Target, a rubrerythrin diiron-binding domain-containing protein from a Clostridiales bacterium: MVDKTKLTSAQAVYVAARMEQRAVNLYERAQMVFALGEMKPVIEGLLHEERAHLDTFQRLQKMEGQVAPDDAQILDAEAENVPFTGGLMGAVREGAFDSILSLLIYAADEEERAMAFYRAQAQTAQGDTRETFLLIARQEQRHLERLQQQISQLQEDMNA

Starting design, a 63-residue minibinder: MSEQTRKDSEAFLKLLSRIMKVFPEAKEYYQRIRDIVEKNPEVLNDEEFLDYLEEIFDELLRR

Co-folded model of the target and the binder:
Amino acid sequence: MVDKTKLTSAQAVYVAARMEQRAVNLYERAQMVFALGEMKPVIEGLLHEERAHLDTFQRLQKMEGQVAPDDAQILDAEAENVPFTGGLMGAVREGAFDSILSLLIYAADEEERAMAFYRAQAQTAQGDTRETFLLIARQEQRHLERLQQQISQLQEDMNA
Amino acid sequence: MSEQTRKDSEAFLKLLSRIMKVFPEAKEYYQRIRDIVEKNPEVLNDEEFLDYLEEIFDELLRR
């Protein structure tokens, strides 16, 4: 059974992998929409890093063991706090693809939620799982800072 | 038809046209999907239709 305030290591890694899969999906669709724009290298860099995070958590899943199917259904709802519920239409409804600025704002919110989750799980995790959550949380913080700088620059250019 | 469904369909069709500008080989898919959504915007709430869209987009990205 799932206690959202005290996930087991296997449960936390399951949610982390689902969240990273959603981040990969976001940047894959963004890559299509903004393929001809100046921000293409930024999107590609973020996609590359989120794929690495997904691979890392999938490897941890093999070490931590499987989550029971009934628990996985509950945990999928937990992972849906990241905005890509059901994929494409979630992001469309939120306006993520309306402009590159909208995408960056949407992505920054997602990175902040992921960072907060990984930090929280690191507080109760041990060993390699704890160190992985701490490492990836630091990488998400750097992603967020980069996105915030890009957002500020774009807003400055619009006001010029 | 609800106000949200109309907003969803307008936002989706805008996205689709932007993808078409990048992937002109998708013109046949674009016309088919646009026709379906314009006739029945509520398909955007249908998970089977959304899965179909994701498969098309994944295929375009690979080609």

The site on the target is largely helical. Nonpolar M32, V33, L88 and M89 lie among charged E28, R29 and R93, with F97 and D98 in a loop. The binder meets it mainly through helices 1 and 4. All structures and effects here come from computation, with no experiment behind them. Mutations always belong to the binder, and each variant is compared with the working design, the best so far.

## Variant 1

Problem: What happens when helix 1 receives D8E and A11G?

Solution: The variant is predicted to bind worse and is set aside. D8 had packed against target M89 and R93, forming a salt bridge with the latter, while A11 grazed target V92. The variant cannot be placed reliably. A longer acid may fit poorly, or glycine may loosen the helix.

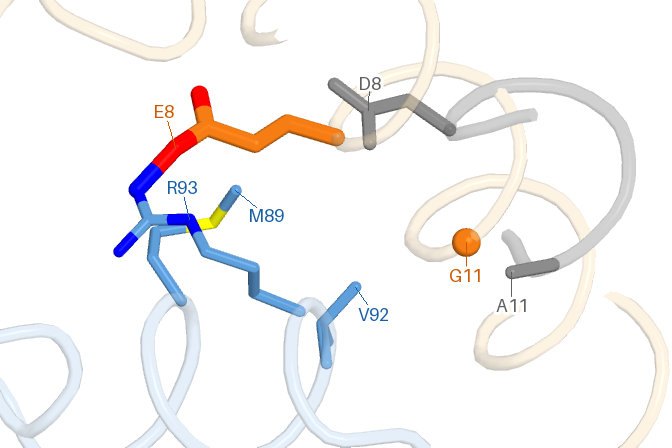
D8E and A11G near target M89, V92 and R93, with old side chains gray, new ones orange and target residues blue. Here and below, any dashes link polar atoms that lie close in one sampled model; a bond that most other predictions lack is treated as absent in the text.

## Variant 2

Problem: How does L44K, in helix 3, fare?

Solution: It is predicted to bind better and becomes the working design. L44 lay against target M89, whereas lysine finds no lasting partner. Binder L53 now reaches target M89, and binder E54 reaches target L88. Binder N45 loses its hydrogen bond to target R93, but binder D58 escapes the like charge of target E28. The benefit may come from this rearrangement.

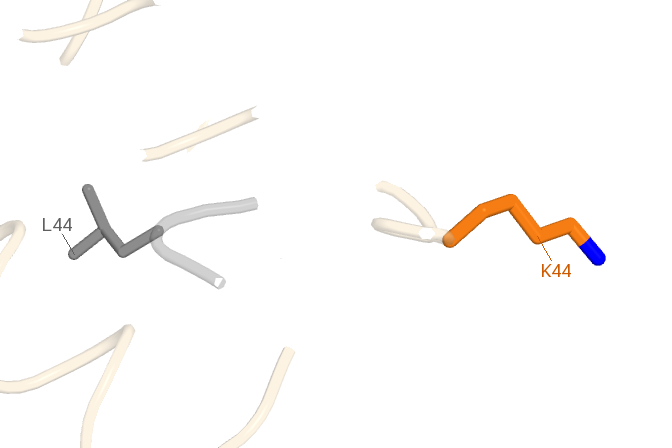
L44K, with the old binder overlaid on the new pose and no target residue near enough to draw.

## Variant 3

Problem: What follows from V22N in helix 1 together with the reversal K44L?

Solution: The pair is superior by the score and is kept. V22 had packed against target L36; asparagine instead hydrogen-bonds to the backbone of target M32. L44 returns to target M89, and binder N45 to target R93. The design now differs from the start only by V22N, so that mutation earns the gain over the start, probably because its amide satisfies an exposed backbone group.

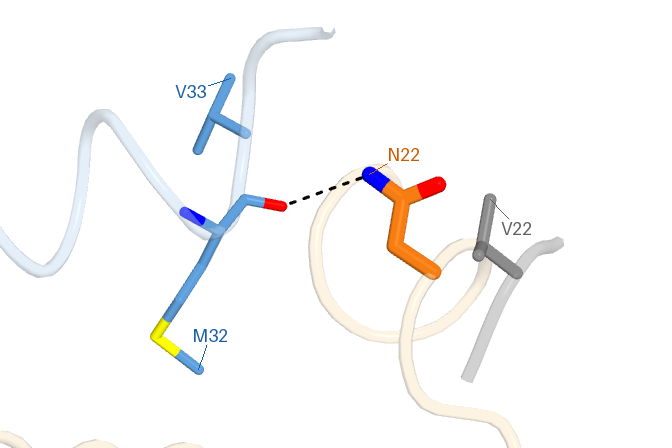
V22N beside target M32 and V33, with the old binder overlaid on the new pose.

## Variant 4

Problem: What does E54D do in helix 4?

Solution: It is predicted to bind far worse and is dropped. E54 packed against target N25 and formed a salt bridge with target R29. The shorter aspartate keeps the bridge and adds a backbone hydrogen bond with that arginine, but leaves N25. Lost reach may matter in this setting, though the contacts hardly explain so large a fall.

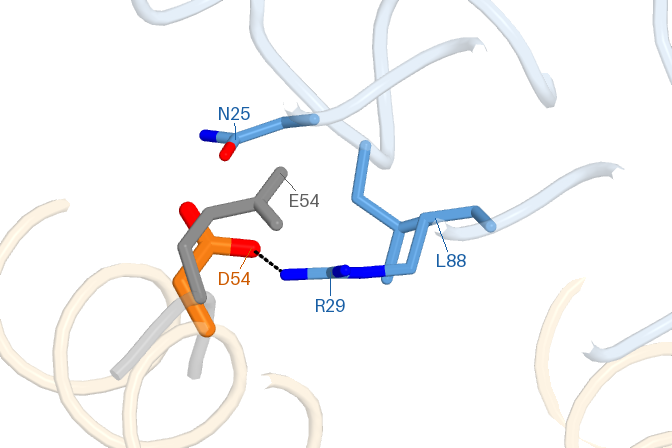
E54D with target N25, R29 and L88.

## Variant 5

Problem: What is the effect of I19V in helix 1?

Solution: The mutation is predicted to be damaging, so I19 stays. Isoleucine covers target M32 and V33, while valine, a carbon smaller, reaches only M32. Binder F57 gains contact with target L88, but binder E47 loses a salt bridge to target R18. The nonpolar patch seems to need isoleucine's extra length.

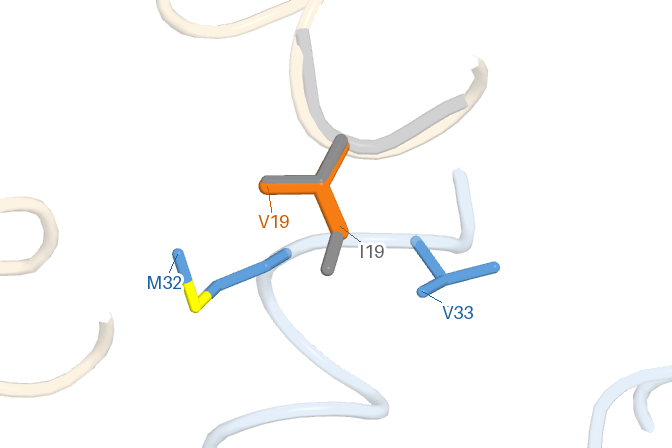
I19V against target M32 and V33.

## Variant 6

Problem: How do L15F and R18K, a turn apart in helix 1, perform?

Solution: They are predicted to be advantageous, and both carry forward. Phenylalanine keeps leucine's contacts with target V33, L88 and F97 and extends to R29 and V92. K18 retains arginine's hydrogen bond to the backbone of target F97, adds one to that of D98, and packs against V33. Binder K14 also gains a salt bridge to target D98. Fuller packing and better loop bonding could both contribute.

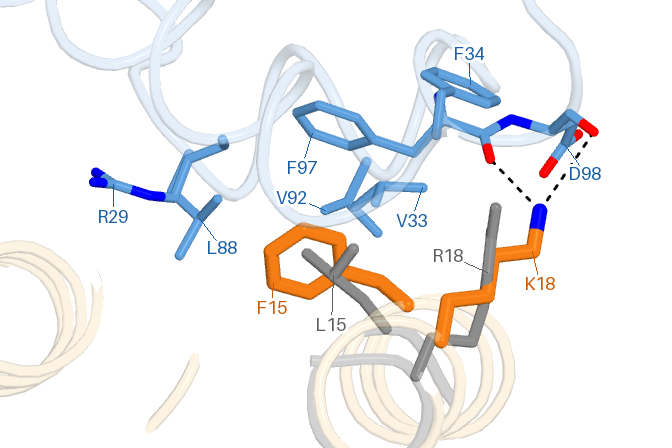
L15F and R18K among target R29, V33, F34, L88, V92, F97 and D98.

## Variant 7

Problem: What comes of combining K14R, the loop mutation F23M, and E54V?

Solution: The combination is inferior by the score and is discarded. R14 loses lysine's salt bridge to target D98, and V54 only brushes target R29, which glutamate had paired with. M23 rests on target M32 as phenylalanine did. The lost charge pairs are plausible causes, though neither is tested alone.

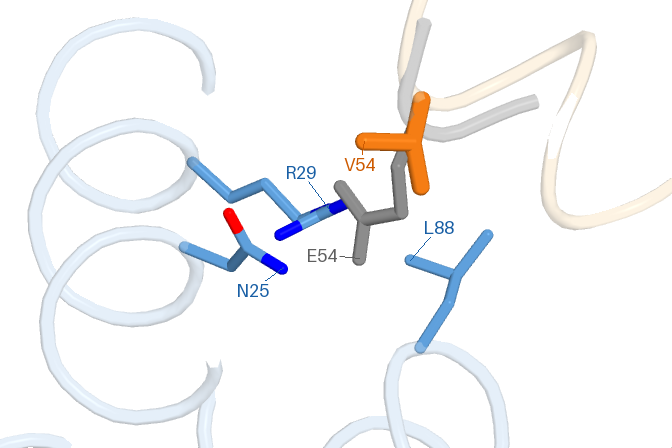
E54V near target N25, R29 and L88.

## Variant 8

Problem: How does the design respond to K14Y and E54P?

Solution: It is predicted to bind much worse, and neither mutation is kept. Y14 touches target D98 and P54 touches target R29, but these uncharged residues cannot replace the former salt bridges. Proline also lacks the backbone NH that a helix uses for hydrogen bonding, so it may distort helix 4.

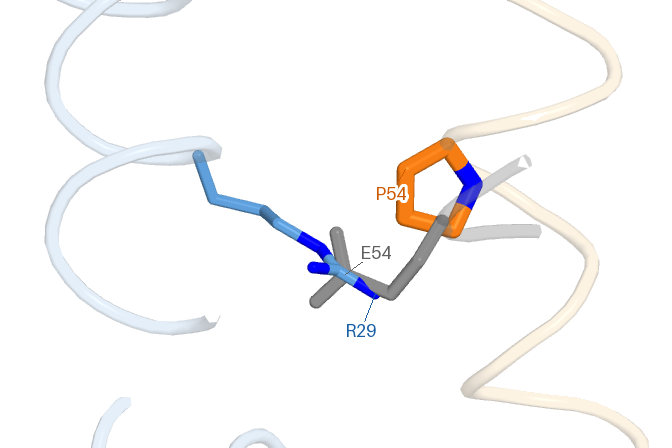
E54P beside target R29, with the old binder overlaid on the new pose.

## Variant 9

Problem: What results from D8E, F15L and F57M?

Solution: This variant is far inferior by the score and is rejected. E8 keeps the salt bridge to target R93 but leaves target M89. L15 gives up target R29 and V92, and M57 trades target M32 for L88. The bridge from binder K14 to target D98 also disappears. Thinner nonpolar packing may be responsible, but the blame cannot be apportioned.

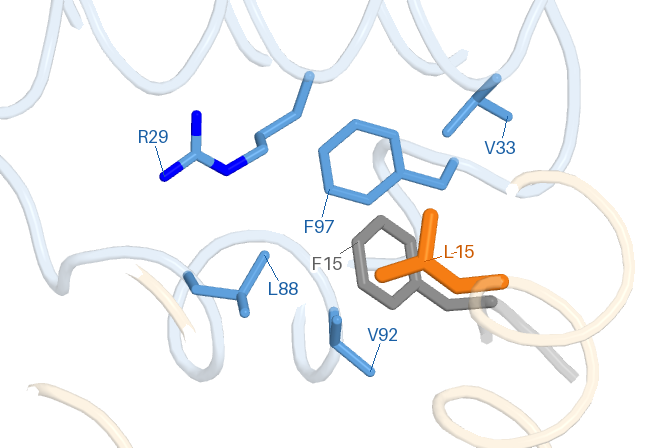
F15L amid target R29, V33, L88, V92 and F97.

## Variant 10

Problem: What do K18S, L44E and L61M do together?

Solution: They are predicted to be severely damaging and are dropped. No dependable pose emerges. Previously K18 bonded to the backbone of target F97 and D98, L44 covered target M89, and L61 lay against target E28 and M32. Serine may be too short for the loop. Glutamate suits a methionine neighbor poorly, although the earlier lysine shows that position 44 can accept a charge.

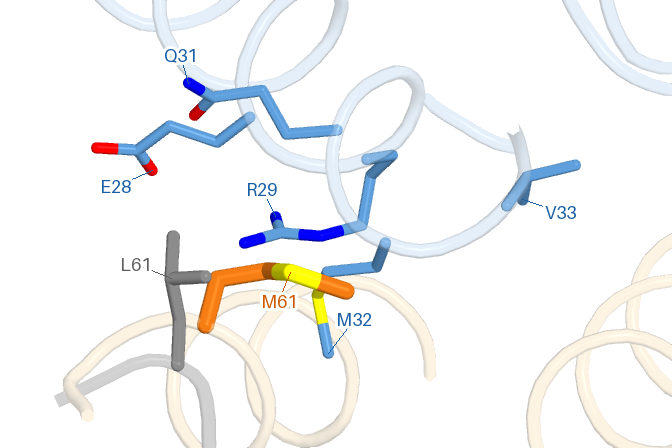
L61M near target E28, R29, Q31, M32 and V33, with the variant overlaid on the earlier pose.

## Variant 11

Problem: How does F23M fare with Y30L in helix 2 and L61A in helix 4?

Solution: The variant is predicted to bind better and becomes the working design. M23 preserves the contact with target M32, while the smaller A61 releases M32 and still touches target E28. Position 30 has no persistent target contact before or after. Binder K18 now packs against target F97 and D98, losing its hydrogen bond to F97. Less crowding around target M32 might help, but the contacts single out no cause.

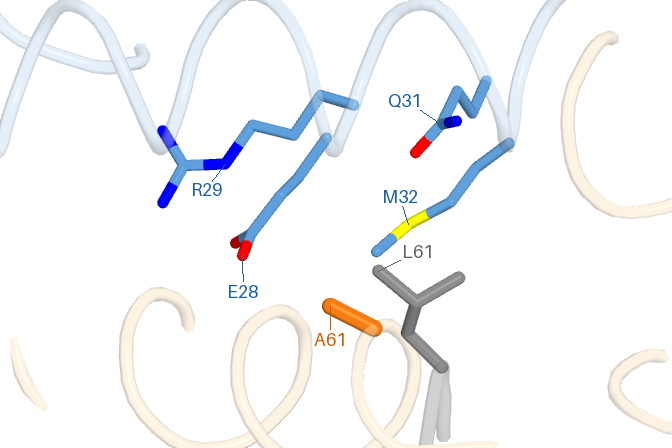
L61A with target E28, R29, Q31 and M32.

## Variant 12

Problem: What is the result of F15L with E48V in helix 4?

Solution: The pair is predicted to be tolerated, ranking about the same, so the working design stands. Leucine holds target V33 and F97 but loses L88 and V92. Neither residue at position 48 engages the target steadily. New packing by binder E54 on target L88, and binder F57 on target R29, may compensate. The ring at position 15 is evidently dispensable here.

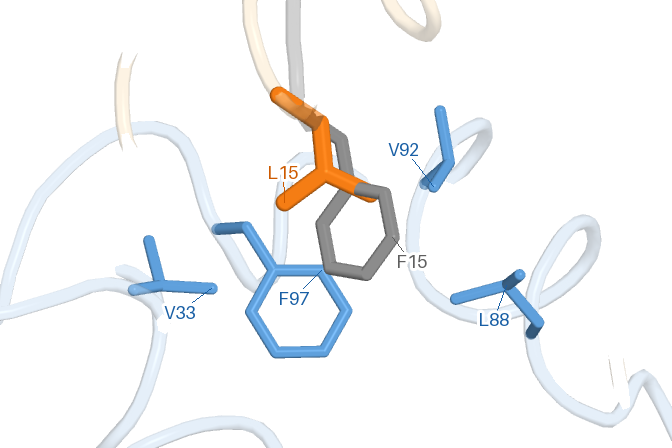
F15L facing target V33, L88, V92 and F97.

## Variant 13

Problem: What happens with F15A, E54R and F57L?

Solution: Predicted binding is far worse, and the variant is discarded. It has no trustworthy pose. F15 had covered target V33, L88, V92 and F97, and F57 target M32 and L88, so shrinking both probably leaves gaps. R54 would also put a positive charge where glutamate paired with target R29.

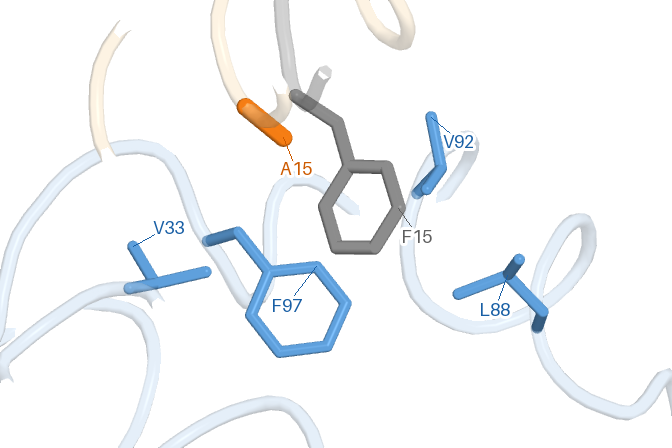
F15A with target V33, L88, V92 and F97.

## Variant 14

Problem: How does F15A fare alongside N22D and F57W?

Solution: The set is far inferior by the score and is not kept. Its placement is uncertain. N22 had hydrogen-bonded to the backbone of target Q31, M32 and F34; aspartate lacks the amide NH2 that can donate to backbone carbonyls. Alanine again removes most of side chain 15, and tryptophan may crowd target M32 and L88. Any of these could contribute.

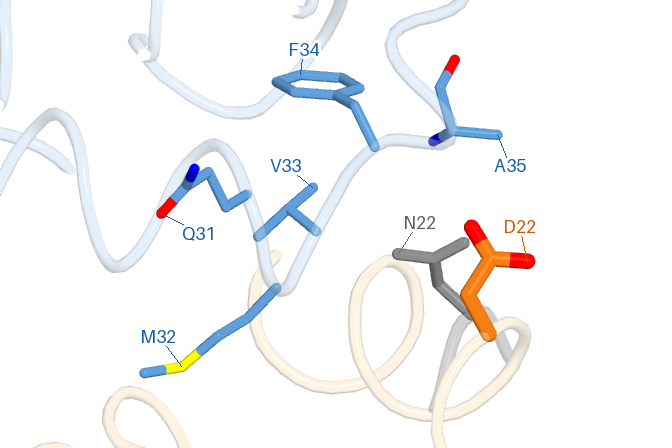
N22D near target Q31, M32, V33, F34 and A35, with the variant overlaid on the earlier pose.

## Variant 15

Problem: What is the effect of D8E and F12Q with L50K in helix 4?

Solution: They are predicted to be strongly damaging and are left behind. The model finds no convincing pose. D8 and F12 had packed against target M89, with L50 at its fringe. Glutamine and lysine would make this methionine's surroundings polar, plausibly removing a hydrophobic anchor.

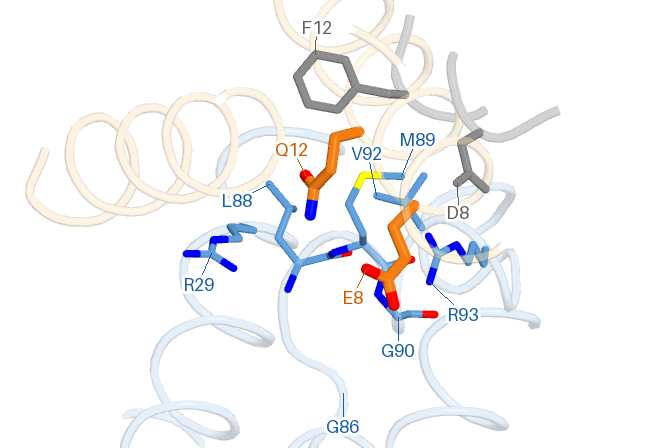
D8E and F12Q near target M89, V92 and R93, with the variant overlaid on the earlier pose.

## Variant 16

Problem: What do I19Q and N22L do in helix 1?

Solution: The variant is predicted to bind far worse and is rejected. Q19 only skims target M32 and V33, where isoleucine packed. L22 touches target V33, but its side chain cannot make asparagine's hydrogen bonds to the target backbone. Each position appears to receive the chemistry that suits the other.

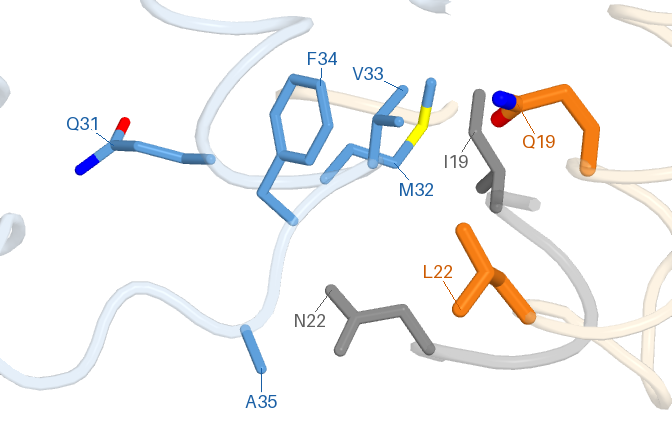
N22L and I19Q beside target Q31, M32, V33, F34 and A35.

## Variant 17

Problem: How does R32E in helix 2 fare with E54D and L60M in helix 4?

Solution: The combination is predicted to bind better and is adopted. Binder position 32 makes no steady target contact either way. D54 keeps the salt bridge to target R29, M60 replaces leucine against target M32, and binder F57 regains target R29. These modest differences do not explain the gain. E54D alone was very costly in variant 4, so its effect may depend on context, or its companions may outweigh it.

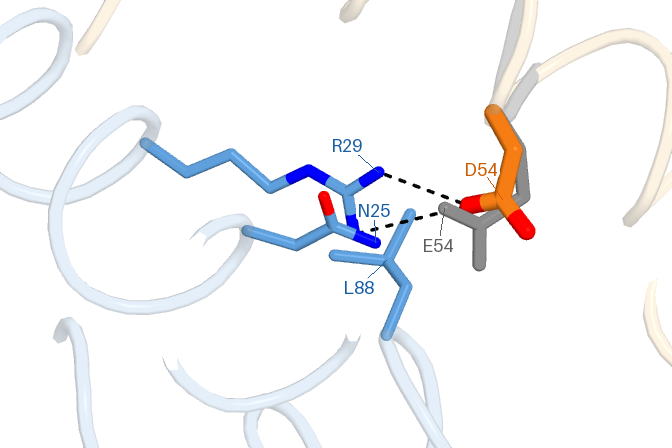
E54D near target N25, R29 and L88.

## The resulting design

Variant 17 is the best overall, with a confidently modelled interface and far better predicted binding than the start. It carries L15F, R18K, V22N, F23M, Y30L, R32E, E54D, L60M and L61A.

Final sequence: MSEQTRKDSEAFLKFLSKIMKNMPEAKEYLQEIRDIVEKNPEVLNDEEFLDYLDEIFDEMARR

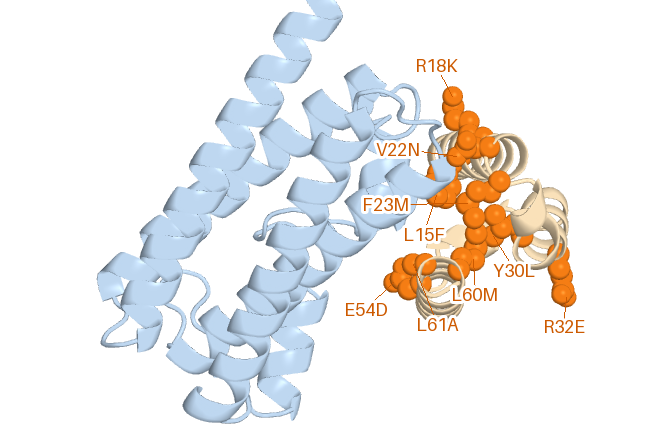
The final complex, with the target pale blue, the binder pale orange and side chains that differ from the start as orange spheres.

## What the target wants

The predictions favor a nonpolar center. Binder position 15 needs a substantial hydrophobic side chain facing target V33 and F97, with phenylalanine also reaching L88 and V92; leucine can suffice. Binder I19 spans target M32 and V33, and F57 covers target R29, M32 and L88. Methionines at binder positions 23 and 60 also meet target M32, while alanine is enough at 61. Binder F12, L44 and L50 surround target M89, though L44 is replaceable.

Around this center, the predictions favor specific polar partners: asparagine at 22 for the backbone around target M32 to A35, lysine at 18 for the loop at target F97 and D98, aspartate at 8 for target R93, and an acid at 54 for target R29, its best length apparently depending on context.

They disfavor shortening I19 and, on the evidence of combined mutations only, alanine at 15, polar residues at 12, 19 or 50, glutamate at 8, serine at 18, replacing N22 or F57, and removing the negative charge at 54.